# Side-chain replacements in a nanobody against an HxlR-type protein

The surface covered by the starting nanobody spanned helices, loops and short stretches of strand on its target, an HTH hxlR-type domain-containing protein. It mixed acidic and basic side chains with nonpolar ones. All structures and changes in binding described here were computed, not measured.

Target: MSEVLTKDDKSGCPKPEDYSLCDHFISAFDIIGKKWNGLIISSLCDTNAMRFKDLARCINKCSDRVLVERLKELEKQDIVKRNVDSKTKIISYTLTEKGAELQPVFDQVHDWADKWA

Starting nanobody: QVQLQESGGGLVQPGGSLRLSCAASGFDLSKYGASWVRQAPGEGREWVSSISRRRDETYYDDSVKGRFTIARDNVKNTLYLLMDSLKSDDTAVYYCTTFYYDTEKKRFEEVWGQGTQVTVSS

Numbering is sequential along each chain and follows no antibody scheme. Target residues are labelled as such, and all others are the binder's. Each variant was built on and compared with the incumbent, the best design up to that point.

## 1. G33H, A34Y, Y59D

With G33H, A34Y and Y59D, affinity was predicted to fall sharply. G33 and A34 in CDR1 had grazed target T47 and N48, while Y59 in CDR2 had lain against target T47, M50 and D54. The variant could not be placed reliably. Crowding in CDR1 and repulsion between D59 and target D54 were both plausible causes.

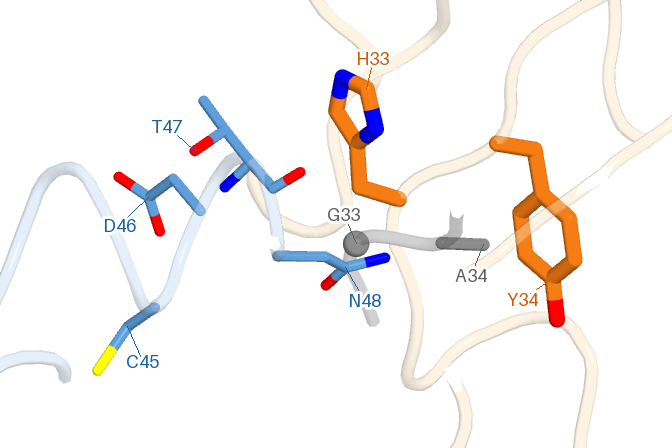
G33H and A34Y, with old side chains in gray, new ones in orange and target C45, D46, T47 and N48 in blue. Only one of the repeated predictions is pictured each time, with dashes for its possible hydrogen bonds; the text counts only contacts that most of the models share.

## 2. S35Q, R107N, F108Y

The replacements S35Q, R107N and F108Y loosened the binder's modelled hold. S35 had hydrogen-bonded to target N48, R107 had formed a salt bridge with target E97, and F108 had rested on target A100, E101, Q103 and P104. With three interactions altered and no dependable structure, the loss could not be assigned.

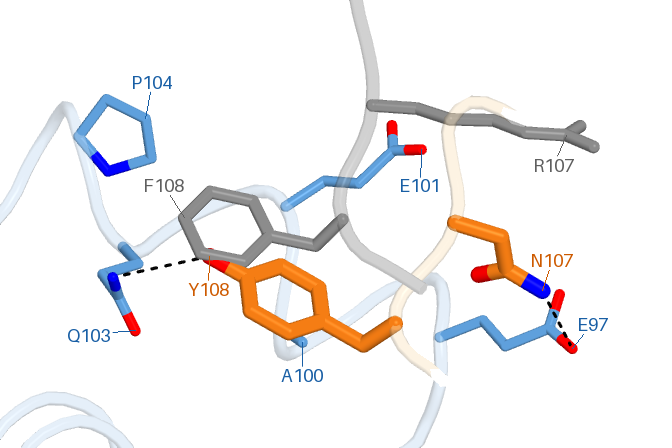
F108Y and R107N beside target E97, A100, E101, Q103 and P104.

## 3. G33H, R53K, F108I

The computed effect of G33H, R53K and F108I on binding was strongly detrimental. R53 in CDR2 had formed salt bridges with target D46 and D107, which the shorter lysine might not span. Added bulk at position 33 or loss of the F108 ring could equally have contributed, and the new binding geometry was uncertain.

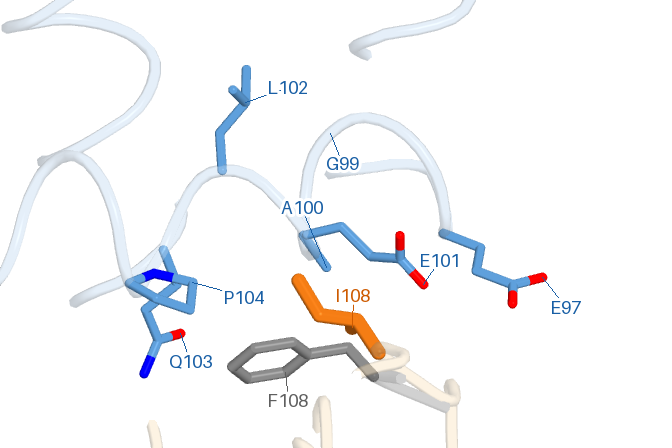
F108I, laid onto the earlier design's pose, with target E97 and G99 through P104.

## 4. F99Y

F99Y was predicted to reduce binding. F99 in CDR3 had sat against target L95, T96, E97 and A100. Tyrosine added only a hydroxyl, suggesting little tolerance there for extra length or polarity, although no reliable complex emerged to confirm this.

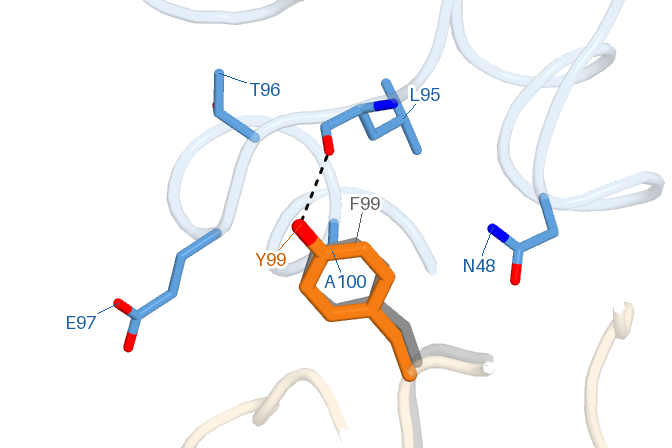
F99Y among target N48, L95, T96, E97 and A100.

## 5. Y32N, S35D, R54P

With Y32N, S35D and R54P, expected affinity dropped steeply. Y32 had brushed target Q103, S35 had bonded to target N48, and R54 in CDR2 had paired with target D46 and D107 while contacting target H110. Proline could supply neither salt bridge, but its share of the loss was unknown, and the variant's placement was unresolved.

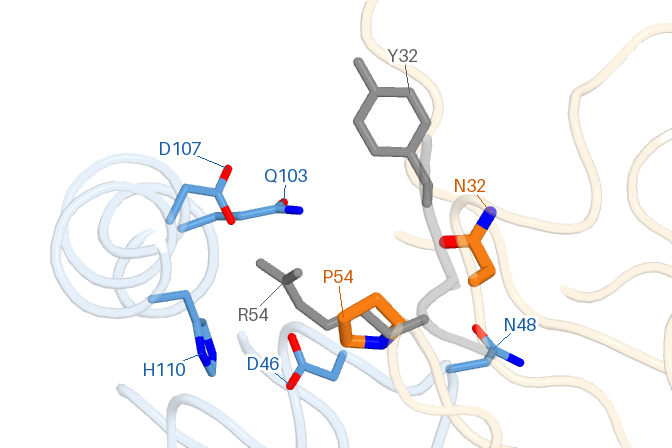
R54P and Y32N with target D46, N48, Q103, D107 and H110.

## 6. G33L, S50Y, I51T

G33L, S50Y and I51T left the predicted grip much looser. S50 in CDR2 had hydrogen-bonded to the backbone of target T47 and A49, with G33 and I51 lightly touching the same stretch. Two large side chains may have obstructed this close approach, though no trustworthy structure resulted.

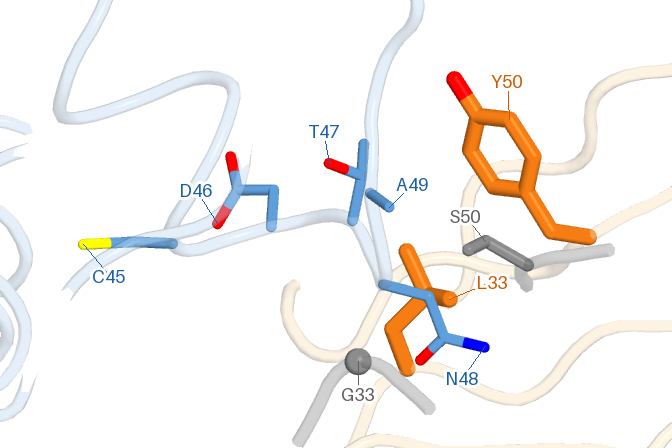
G33L and S50Y along target C45 through A49.

## 7. F108L

The modelled effect of F108L on binding was severely unfavorable. The ring of F108 in CDR3 had covered target A100, E101, Q103 and P104, whereas the leucine variant had no well-defined placement. Because leucine is also hydrophobic, this helical surface appeared to need the breadth or flatness of the ring.

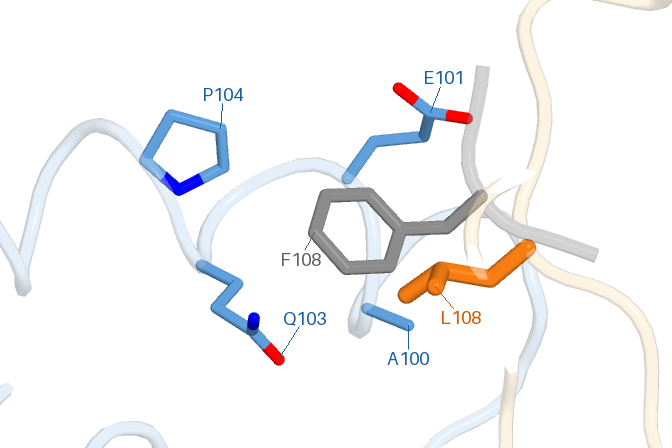
F108L facing target A100, E101, Q103 and P104.

## 8. S50Y, I51L, Y59F

For S50Y, I51L and Y59F, the prediction was greatly reduced binding. I51L, near target D46 and T47, and Y59F, at target T47, M50 and D54, were conservative replacements. S50Y again put a bulky ring where serine had bonded to the target backbone, making it the likeliest cause. It was never tested alone, however, and the modelled complex was unreliable.

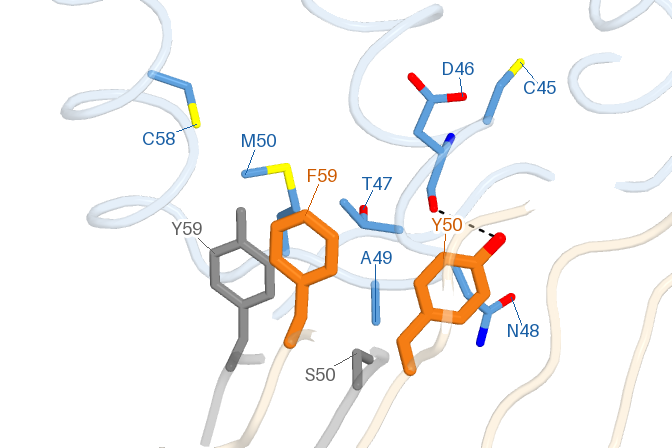
S50Y and Y59F with target C45 through M50 and C58.

## 9. K106G

With K106G, affinity was predicted to increase, and this variant displaced the starting design as incumbent. K106 in CDR3 had made no lasting contact, and glycine only grazed target E101. Elsewhere, framework E46 gained a salt bridge to target K87. Glycine may have eased the loop's conformation, but the local contacts did not explain the gain.

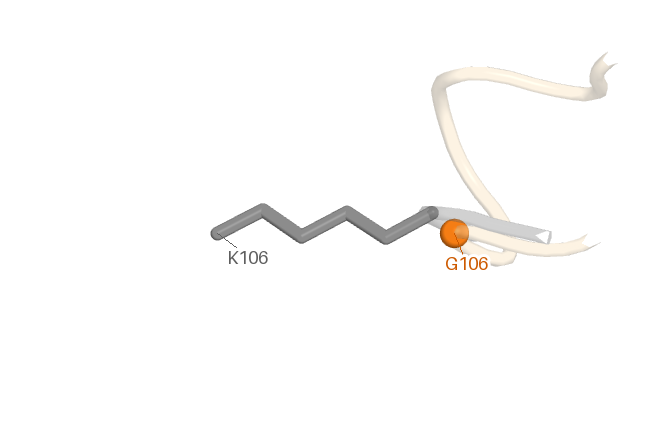
K106G, with no target residue near enough to be drawn.

## 10. F99N

F99N greatly weakened the binder's computed hold. A small polar amide replaced the ring that had lain against target L95, T96, E97 and A100, and no convincing complex was obtained. Loss of nonpolar contact was the probable reason.

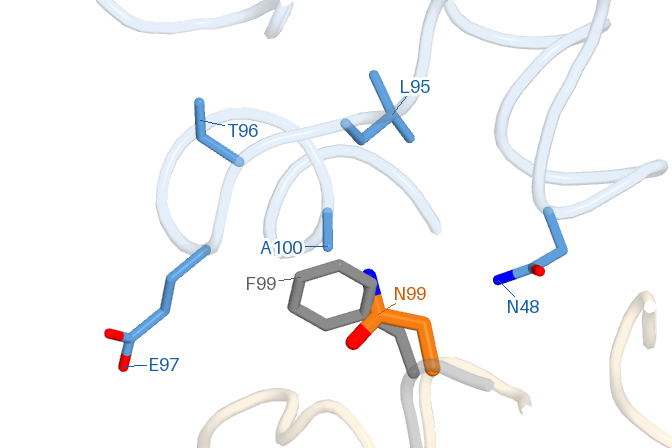
F99N beside target N48, L95, T96, E97 and A100.

## 11. R54F

The predicted effect of R54F on binding was detrimental. Phenylalanine still lay against target D46 and hydrogen-bonded to it through the backbone. The salt bridges to target D46 and D107 and the contact with target H110 disappeared, which probably accounted for the decline. The bridge from E46 to target K87 was also lost.

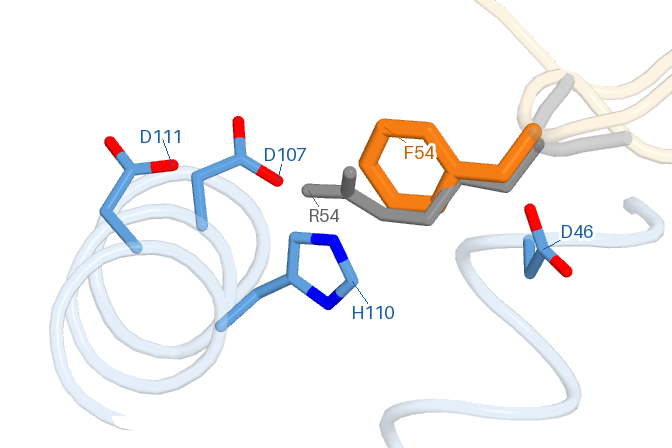
R54F with target D46, D107, H110 and D111.

## 12. R54K

R54K was predicted to reduce binding severely. Lysine contacted target D46, bonded to it through the backbone and hydrogen-bonded to target H110, but formed neither of arginine's salt bridges. W47 gained contact with target A49, while E46 lost its bridge to target K87. Positive charge alone thus seemed insufficient without arginine's reach and forked guanidinium group. The contacts did not explain why lysine fared worse than phenylalanine.

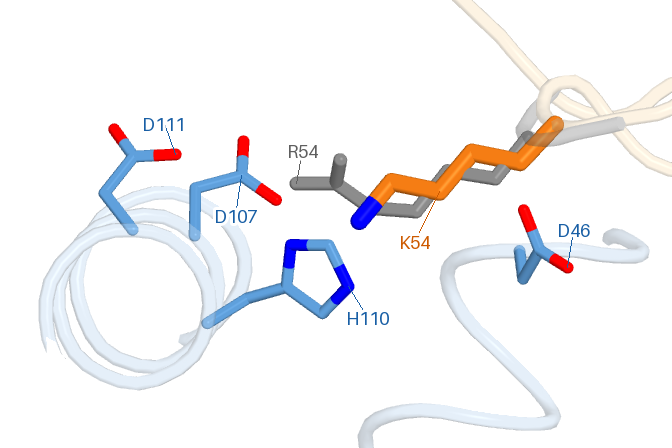
R54K near target D46, D107, H110 and D111.

## 13. F99Y

With F99Y, now on the K106G background, expected affinity again decreased. Tyrosine hydrogen-bonded to the backbone of target L95 and stayed against target A100, but gave up packing with target L95, T96 and E97. E46 also lost its bridge to target K87. The new bond apparently did not repay these losses.

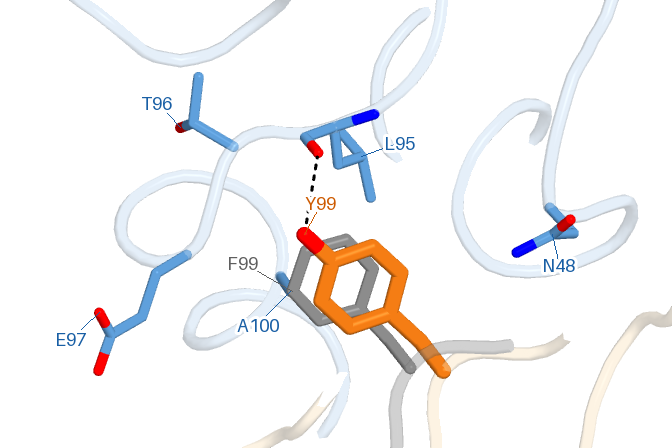
F99Y with target N48, L95, T96, E97 and A100.

## 14. F99I

F99I tightened the modelled hold and joined K106G in the incumbent. Isoleucine kept contact with the nonpolar target residues L95 and A100 and no longer rested on target T96 or E97. Taken with the tyrosine and asparagine results, this suggested a preference for a compact, fully nonpolar side chain.

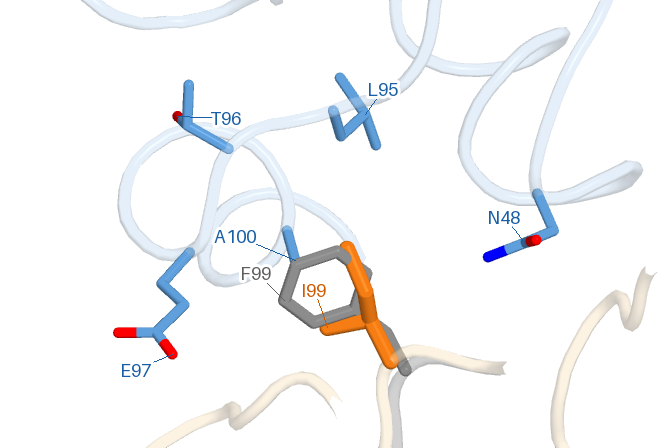
F99I among target N48, L95, T96, E97 and A100.

## 15. R54Q

The computed effect of R54Q on binding was unfavorable. Glutamine contacted target D46 and made a backbone hydrogen bond to it, and E46 gained a hydrogen bond to target S86. Neither seemed to compensate for losing the contact with target H110 and the salt bridges to target D46 and D107.

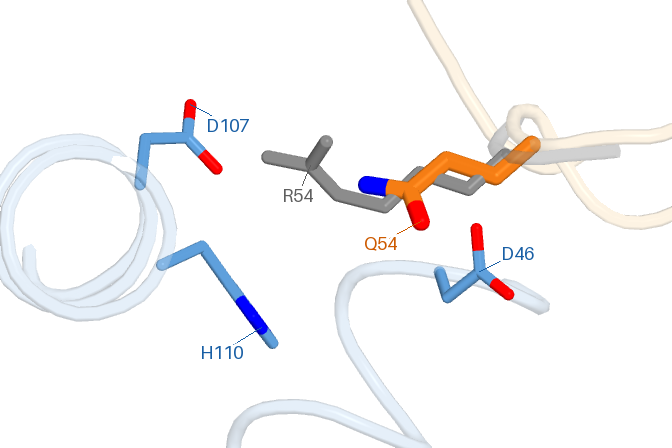
R54Q facing target D46, D107 and H110.

## 16. S52I, T98S, I99T

For S52I, T98S and I99T, the prediction was much weaker binding. S52 had sat against target D46 and T47, T98 had skimmed target N48, and I99 had met target L95 and A100. Bulk at position 52 or polarity at 99 could have been responsible, but the variant's geometry remained uncertain.

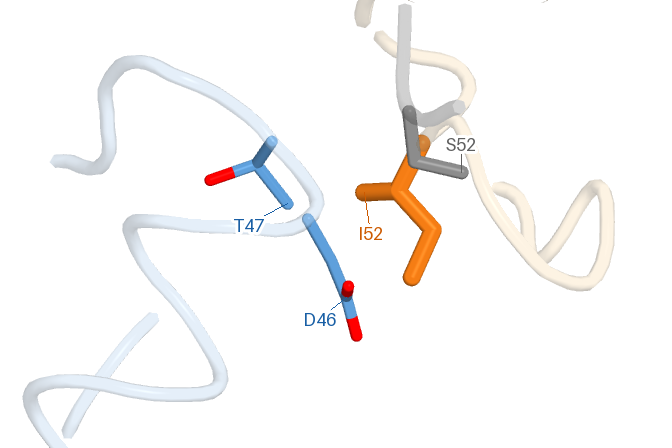
S52I next to target D46 and T47.

## 17. R55D, T103E, E109L

With R55D, T103E and E109L, affinity was predicted to rise, and all three were retained. Positions 55 in CDR2 and 103 in CDR3 made no persistent contact before or after, and position 109 continued to brush target E97. The backbone of E110 gained a hydrogen bond to target E97, while S52 lost its packing with target D46 and T47. Removing a negative charge near target E97 may have helped, but no replacement could be credited alone.

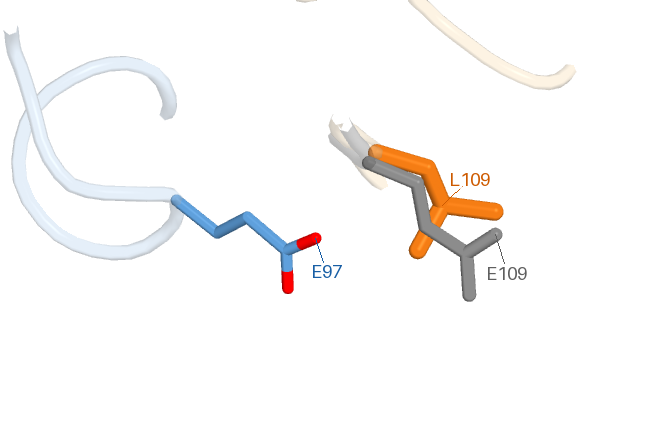
E109L beside target E97.

## The best design and the target's preferences

The best design was variant 17, carrying R55D, F99I, T103E, K106G and E109L. It was predicted to bind far better than the starting nanobody, and its interface was modelled with confidence.

Final nanobody: QVQLQESGGGLVQPGGSLRLSCAASGFDLSKYGASWVRQAPGEGREWVSSISRRDDETYYDDSVKGRFTIARDNVKNTLYLLMDSLKSDDTAVYYCTTIYYDEEKGRFLEVWGQGTQVTVSS

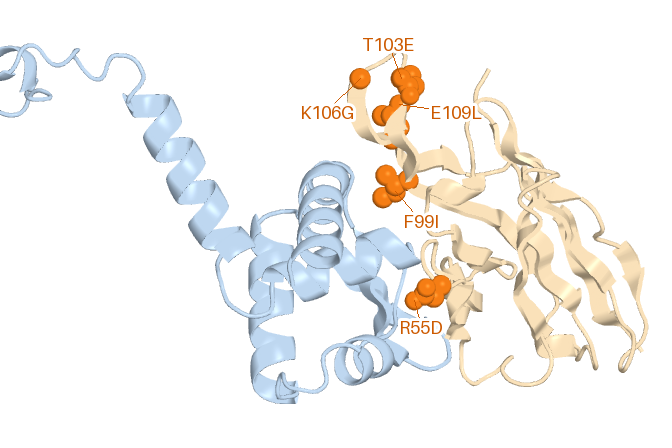
The final complex, with the target in pale blue, the binder in pale orange and side chains that differ from the start as orange spheres.

The predictions most clearly favored arginine at position 54 for target D46 and D107, a compact nonpolar isoleucine at 99 for target L95 and A100, and phenylalanine at 108 across target A100, E101, Q103 and P104. They also favored glycine at 106 and, as a group, D55, E103 and L109.

Other contacts persisted without being tested singly. R53 paired with target D46 and D107, S35 and S50 hydrogen-bonded to target N48 and A49 respectively, and Y59 covered target T47, M50 and D54. In the framework, W47 lay against target R51, and D62 paired with target R51 and K53.

The predictions disfavored every replacement tried for R54, even lysine, along with polar groups at 99 and leucine at 108. Bulky side chains at 33, 34, 50 and 52, close to target D46 through A49, also appeared unfavorable, although that evidence came only from combined replacements.